# Fitting a minibinder to a Hyphomicrobium LAGLIDADG protein

A phenylalanine in a largely hydrophobic loop is the most distinctive residue of this site, which also takes in several strands and a second loop. The target is a homing endonuclease LAGLIDADG domain-containing protein from Hyphomicrobium, and its partner is a helical, 65-residue minibinder.

Target sequence: MTQQESLGAGLRGPFDLAADTIEEELVENCPGAYALGFIDNLGRFSITFVGSDGSDLKSILKQRIGTASQFKFRHFAQPQQAFEKECEMFHQFMPVGNFLHPARPAGTDWTCPRCRR

Starting binder: DLEELVEAAAELDPDSPEDQKRFFELLRRVRRRVRSRRRIRRALRRGYDRMKSRGKGKIFDLMFQ

The predicted pose of the binder on its target:
Amino acid sequence: MTQQESLGAGLRGPFDLAADTIEEELVENCPGAYALGFIDNLGRFSITFVGSDGSDLKSILKQRIGTASQFKFRHFAQPQQAFEKECEMFHQFMPVGNFLHPARPAGTDWTCPRCRR
Amino acid sequence: DLEELVEAAAELDPDSPEDQKRFFELLRRVRRRVRSRRRIRRALRRGYDRMKSRGKGKIFDLMFQ
């Protein structure tokens, strides 16, 4: 039962969810997807929430400071890639903190690659 | 059981990493027993509103900011 970096997530991390770390690791105005969580008693990253942003992942992560201990993330060149990654993580991990399937951004016809929502 | 979740969580400190972990462990337990995510979300929302009016349940800010 490994939630290590390479288990289908393809994300960098974990990093402390703190302003200094976010400033150092992320690029401004760049799309991306993320997972929030904590390090469990076995030293593994346990995911509680996944998300994405098609414009500026860095800004979104700053808004999440205080809601988890650590995060993993990945930037994408295309906003749609970020949304699709969020969907994949949602289905793969069924994060306890996500109650609703990711919503497609307004004005797009993008669909989830796992369930076509 | 959903009421038990709300009451157990009401005293947790959202700024405590250990309490955050405990909150999500409780939530995970409920999601295994109650299949409807919509029902869980609704119950948590009602509990949050109730506890917030009494100055409690700040842990729910993790979900309902």

All structures and outcomes here are computed predictions, untested by experiment. Mutations are always in the binder, and each mutant is built on and compared with the working design, the best so far. The starting binder has no reliable placement on the target.

## 1. Phe24Asn and Arg37Ala

With Phe24Asn and Arg37Ala, computed binding goes down. Helix 2 loses an aromatic ring and helix 3 a positive charge, but neither design docks convincingly, so contacts cannot explain the drop.

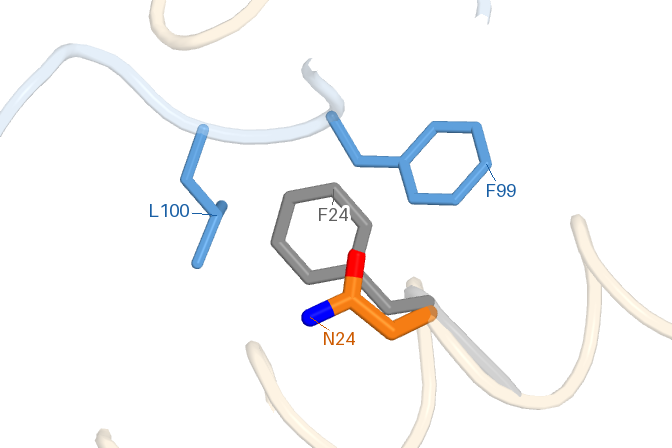
Phe24Asn near target Phe99 and Leu100, with the old binder overlaid on the new pose (old side chain gray, new orange, target blue). Dashes in these pictures mark polar contacts in a single prediction; the discussion ignores those that don't recur across predictions.

## 2. Lys21Gly and Leu27Glu

The Lys21Gly and Leu27Glu mutant ranks lower, and its placement remains uncertain. Glycine may loosen helix 2, and glutamate puts charge at a hydrophobic position, though both are only possible reasons.

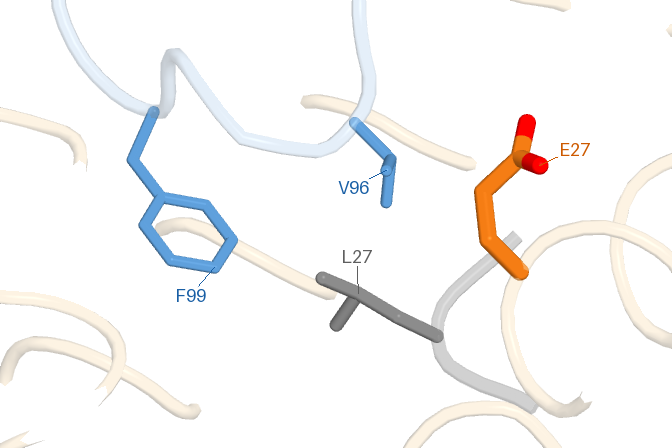
Leu27Glu with target Val96 and Phe99.

## 3. Lys21Arg and Arg28Glu

Lys21Arg with Arg28Glu gives a predicted loss. One helix 2 mutation keeps its charge and the other reverses it, with no dependable interface to show which matters.

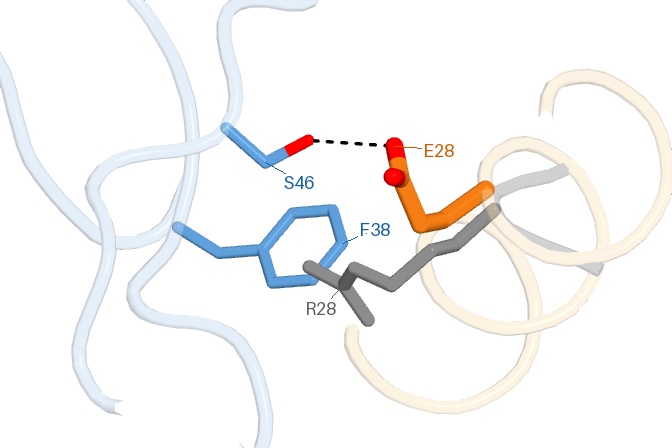
Arg28Glu near target Phe38 and Ser46, with the old binder overlaid on the new pose.

## 4. Arg31Glu and Met63Phe

After Arg31Glu and Met63Phe, predicted affinity is lower. Reversing a charge on helix 2 and adding a ring on helix 4 leaves the docking unresolved. The starting binder remains the working design.

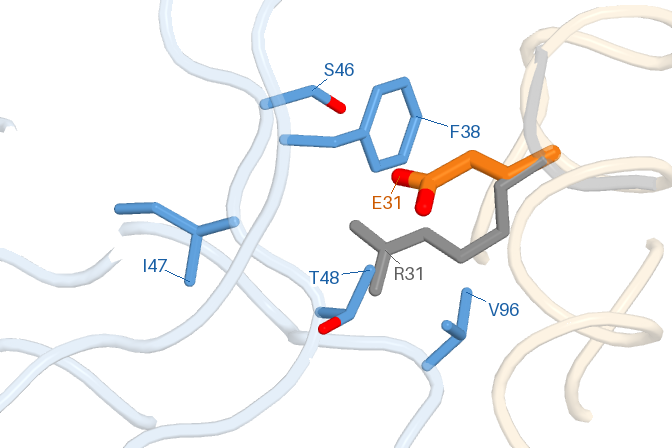
Arg31Glu near target Phe38, Ser46, Ile47, Thr48 and Val96, with the old binder overlaid on the new pose.

## 5. Gln20Leu and Ile40Leu

Gln20Leu with Ile40Leu gives a large predicted gain, and the binder now adopts a well-defined pose. On helix 2, Leu20 rests against target Phe38 and Thr67, whose ring and methyl group plausibly suit leucine better than a polar amide. Leu40, on helix 3, only grazes target Phe99. The contacts point toward Leu20, but neither mutation is tested alone. Both enter the working design.

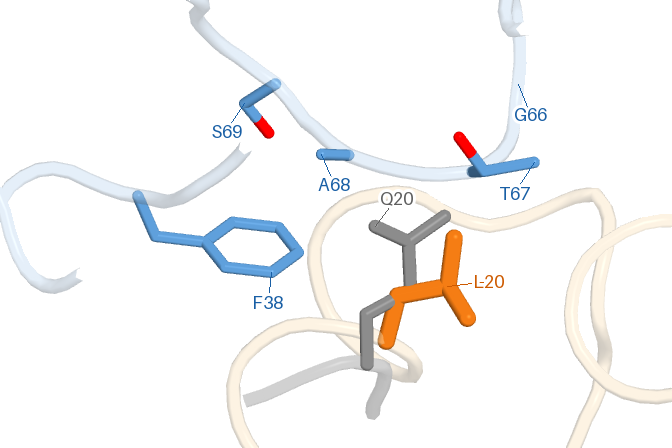
Gln20Leu with target Phe38 and Gly66 through Ser69.

## 6. Phe24Asn and Ile59Val

Phe24Asn and Ile59Val send computed binding sharply down, and the defined pose disappears. In the working design, Phe24 lies against target Phe38, Thr48 and Val96, bridging strands and loop, while Ile59 on helix 4 meets target Thr67. A small amide probably cannot replace that ring, though the shorter valine may contribute too.

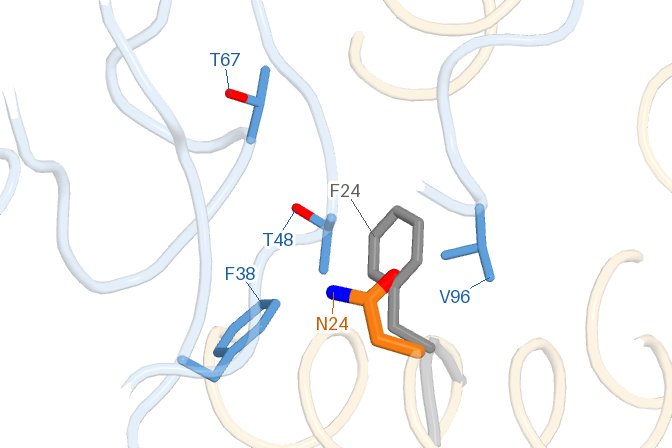
Phe24Asn overlaid on the earlier pose, with target Phe38, Thr48, Thr67 and Val96.

## 7. Leu20Gln and Lys58Pro

With Leu20Gln and Lys58Pro, predicted binding is reduced. Position 20 trades its packing against target Phe38 and Thr67 for a hydrogen bond to the Gly66 backbone. Pro58 contacts target Gly66 but cannot donate lysine's hydrogen bonds to the Gln63 and Ile65 backbone. Binder Phe24 also loses target Phe38, and new hydrogen bonds elsewhere apparently do not compensate.

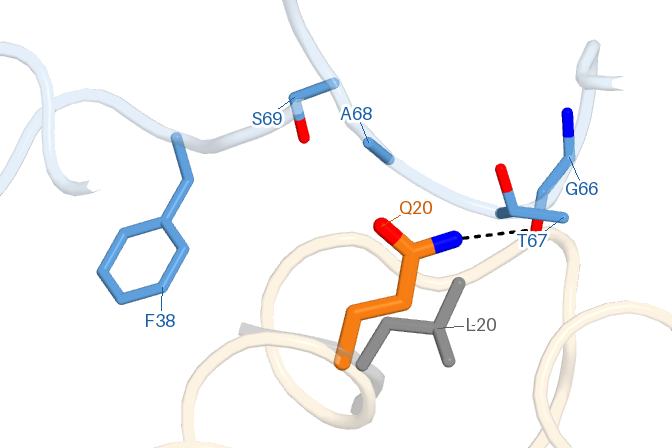
Leu20Gln with target Phe38 and Gly66 through Ser69.

## 8. Lys58Tyr and Ile59Met

The Lys58Tyr and Ile59Met mutant ranks far lower. Met59 preserves the contact with target Thr67, whereas Tyr58 merely brushes Gln63, Ile65 and Thr67. Losing lysine's hydrogen bonds is the likelier cause, since its flexible, amine-tipped chain is well suited to reaching backbone carbonyls.

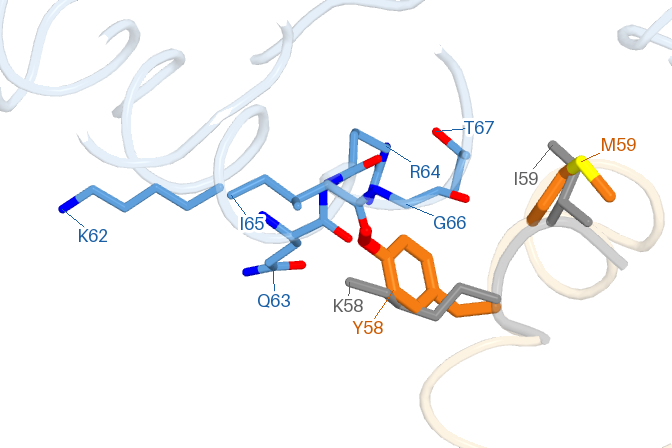
Lys58Tyr and Ile59Met with target Lys62 through Thr67.

## 9. Leu40Asp and Gln65Phe

Leu40Asp plus Gln65Phe brings a large predicted loss and no reliable docking. Beforehand, Leu40 makes only glancing contact with target Phe99, as the terminal Gln65 does with target Phe49 and Leu100. With so little contact to lose, the trouble may be what is added, such as a carboxylate near the hydrophobic loop.

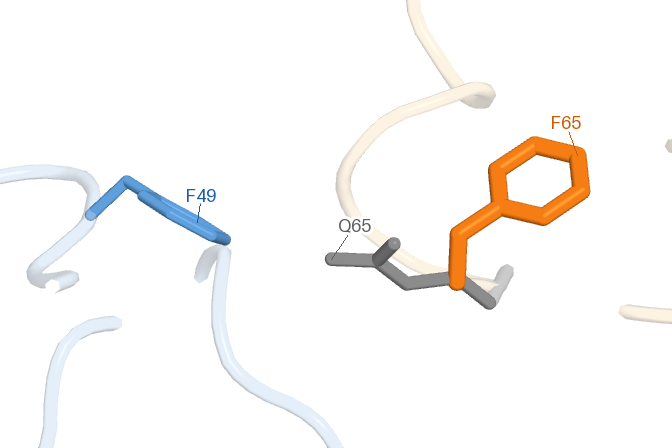
Gln65Phe with target Phe49.

## 10. Leu20Tyr and Arg31Ile

For Leu20Tyr with Arg31Ile, predicted affinity is lower. Tyr20 spreads along target Gly66 through Ser69 but gives up Phe38. Ile31 still touches target Val96, while arginine's packing and backbone hydrogen bond at Met94 are gone. Either loss could outweigh the tyrosine's broader reach.

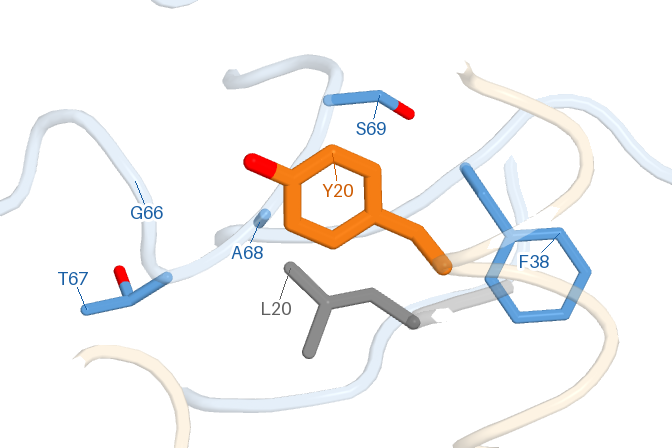
Leu20Tyr with target Phe38 and Gly66 through Ser69.

## 11. Pro17Leu and Leu40Val

With Pro17Leu and Leu40Val, predicted binding is improved. Where proline only skims target Phe38 and Ser69, Leu17 settles against both, plus Gly66 and Ala68, extending the nonpolar face of helix 2. Val40, although smaller than leucine, makes fuller contact with target Phe99.

Binder Arg31 shifts its backbone hydrogen bonding from target Met94 to Pro95 and Val96, and binder Arg37 loses its bond to target Asn98. Better packing at either mutated position could explain the result, and both mutations are carried forward.

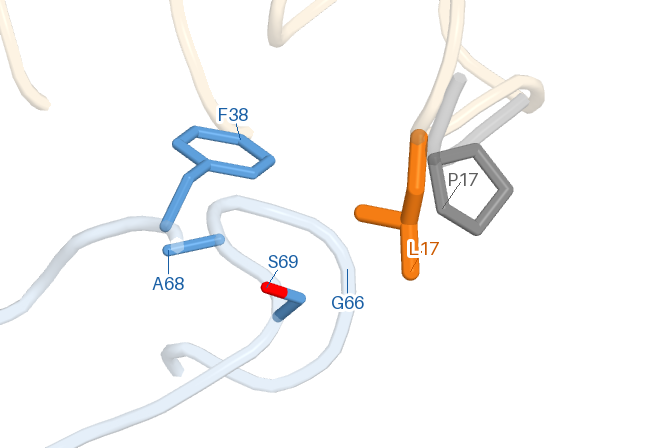
Pro17Leu with target Phe38, Gly66, Ala68 and Ser69.

## 12. Arg31Val and Leu62Phe

After Arg31Val and Leu62Phe, computed binding goes down steeply. Arg31 hydrogen-bonds to the backbone of target Pro95 and Val96 and leans on Val96 and Phe99, whereas valine keeps no lasting contact. Binder Leu17 and Val40 lose packing too. Phe62 adds target Leu36 and Thr67 to the existing Phe49 and Arg64 contacts, so the mutant fares poorly despite a locally broader interface.

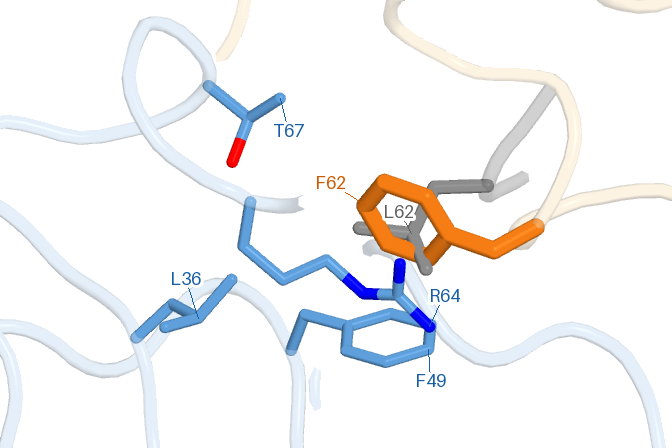
Leu62Phe with target Leu36, Phe49, Arg64 and Thr67.

## 13. Leu17Pro and Lys21Glu

Leu17Pro with Lys21Glu ranks lower. The restored proline hardly reaches target Phe38, and binder Leu20 loses target Thr67. Glu21 still lies against Phe38, but a carboxylate cannot donate lysine's hydrogen bond to the target's Ile39 backbone. Both mutations plausibly contribute.

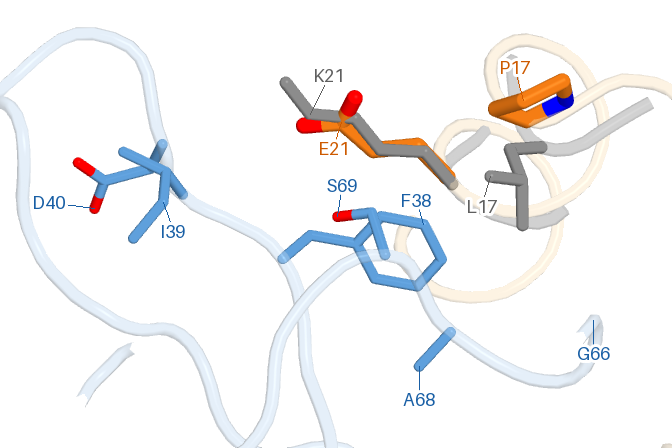
Leu17Pro and Lys21Glu with target Phe38, Ile39, Asp40, Gly66, Ala68 and Ser69.

## 14. Lys21Ile and Arg31Tyr

Lys21Ile and Arg31Tyr leave predicted affinity much lower and the pose uncertain. Both original residues combine packing with hydrogen bonds to the target backbone, Lys21 at Ile39 and Arg31 at Pro95 and Val96. Isoleucine has no side-chain donor, and a rigid tyrosine probably cannot copy arginine's geometry.

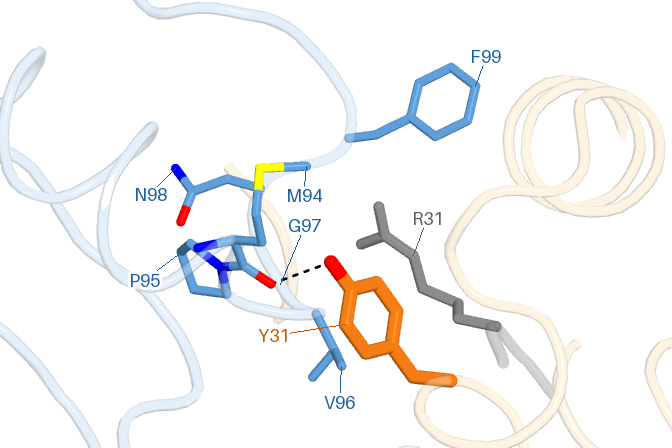
Arg31Tyr with target Met94 through Phe99.

## 15. Phe24Ala and Arg41Ala

Phe24Ala with Arg41Ala produces a large predicted loss, with no settled binding position. The alanines remove the ring that meets target Phe38, Thr48 and Val96, and the long helix 3 side chain lying along target Phe99 and Leu100. Lost packing is the likely cause, though the two shares cannot be separated.

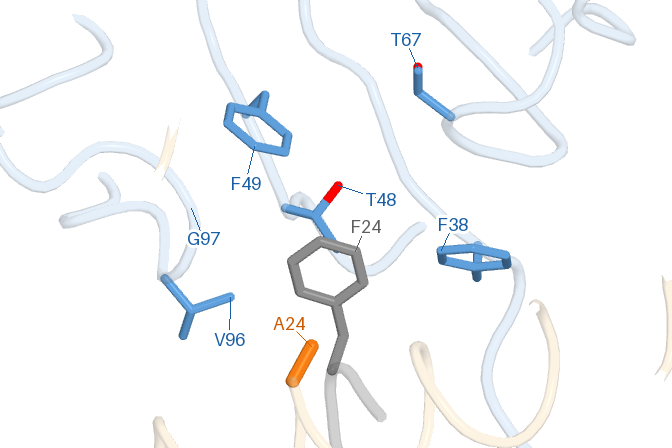
Phe24Ala overlaid on the earlier pose, with target Phe38, Thr48, Phe49, Thr67, Val96 and Gly97.

## 16. Lys21Trp and Leu62Tyr

With Lys21Trp and Leu62Tyr, predicted binding is greatly reduced and docking becomes unreliable. Bulky rings may fit poorly where Lys21 meets target Phe38 and Ile39, or where Leu62 meets target Phe49 and Arg64. Both aromatics tried at position 62 accompany large drops, but always alongside another mutation.

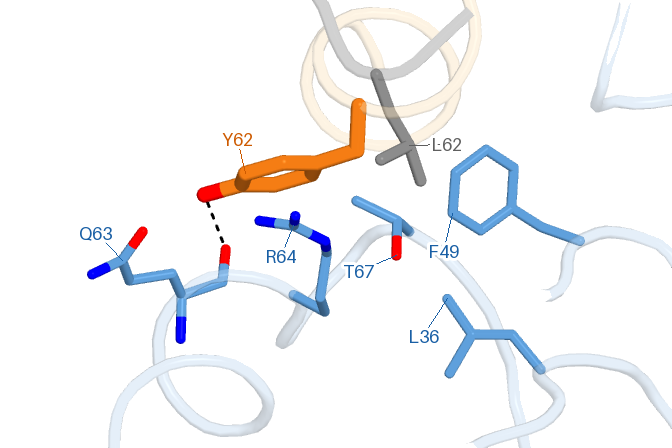
Leu62Tyr with target Leu36, Phe49, Gln63, Arg64 and Thr67.

## 17. Phe24Asp and Arg28Ser

The Phe24Asp and Arg28Ser mutant ranks far lower and cannot be placed with confidence. Aspartate would bring charge into the mostly nonpolar patch under Phe24. Serine is probably too short to replace Arg28, which hydrogen-bonds to target Ser46 and the Ile47 backbone while resting on Val96.

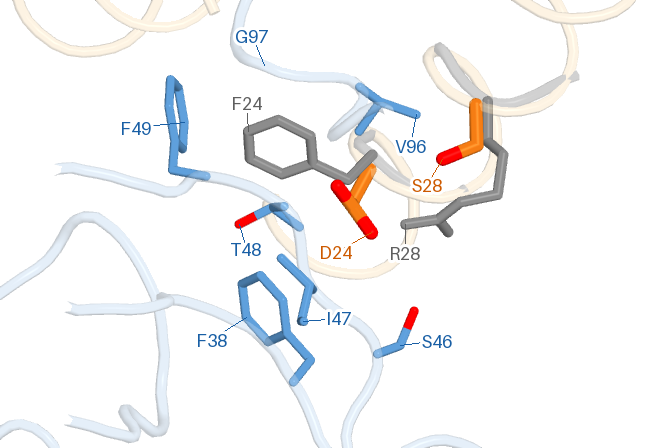
Phe24Asp and Arg28Ser overlaid on the earlier pose, with target Phe38, Ser46 through Phe49, Val96 and Gly97.

## 18. Leu27Phe and Arg31Phe

Leu27Phe and Arg31Phe take computed binding far down, leaving no clear pose. Both original residues sit against target Val96 and Phe99. Two added rings may crowd this loop, and neither can supply arginine's hydrogen bonds.

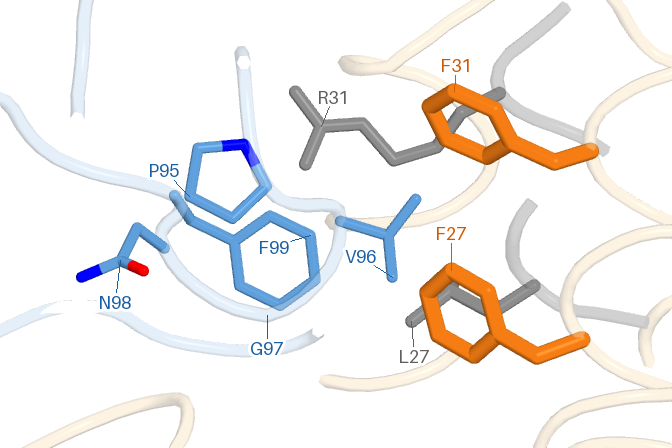
Leu27Phe and Arg31Phe with target Pro95 through Phe99.

## What this target wants from a binder

The best design overall is mutant 11. It differs from the start by Pro17Leu, Gln20Leu and Ile40Val, ranks far higher, and has a confidently predicted interface.

Final binder: DLEELVEAAAELDPDSLEDLKRFFELLRRVRRRVRSRRRVRRALRRGYDRMKSRGKGKIFDLMFQ

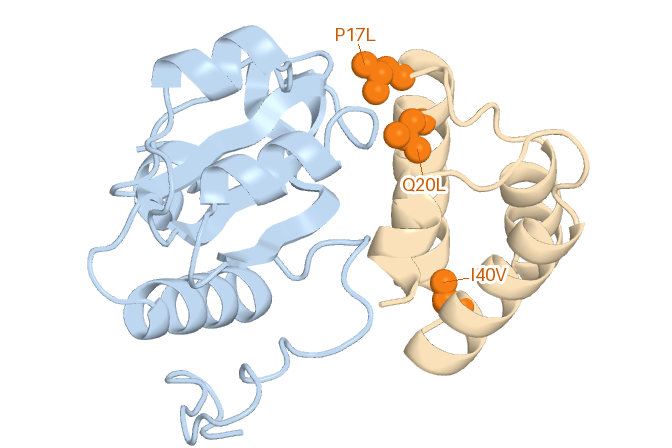
The final complex, with the target pale blue, the binder pale orange and side chains that differ from the start as orange spheres.

The predictions favor a hydrophobic face on binder helix 2, with leucines at 17 and 20 against target Phe38 and the Gly66 to Ser69 stretch, Phe24 spanning target Phe38, Thr48 and Val96, and Leu27 on target Val96 and Phe99. Binder Val40, Arg41, Leu44 and Met63 also gather around Phe99. On helix 4, aliphatic Ile59 covers target Thr67, and Leu62 covers target Phe49 and Arg64.

They also favor long side chains that both pack and donate hydrogen bonds to the target backbone, namely binder Lys21, Arg28, Arg31 and Lys58.

The changes they disfavor are small or polar residues at 24, replacement of those lysines and arginines, aspartate at 40, and new aromatic rings at 20, 27 or 62. Because every mutant carries two mutations, each single-position preference remains an inference.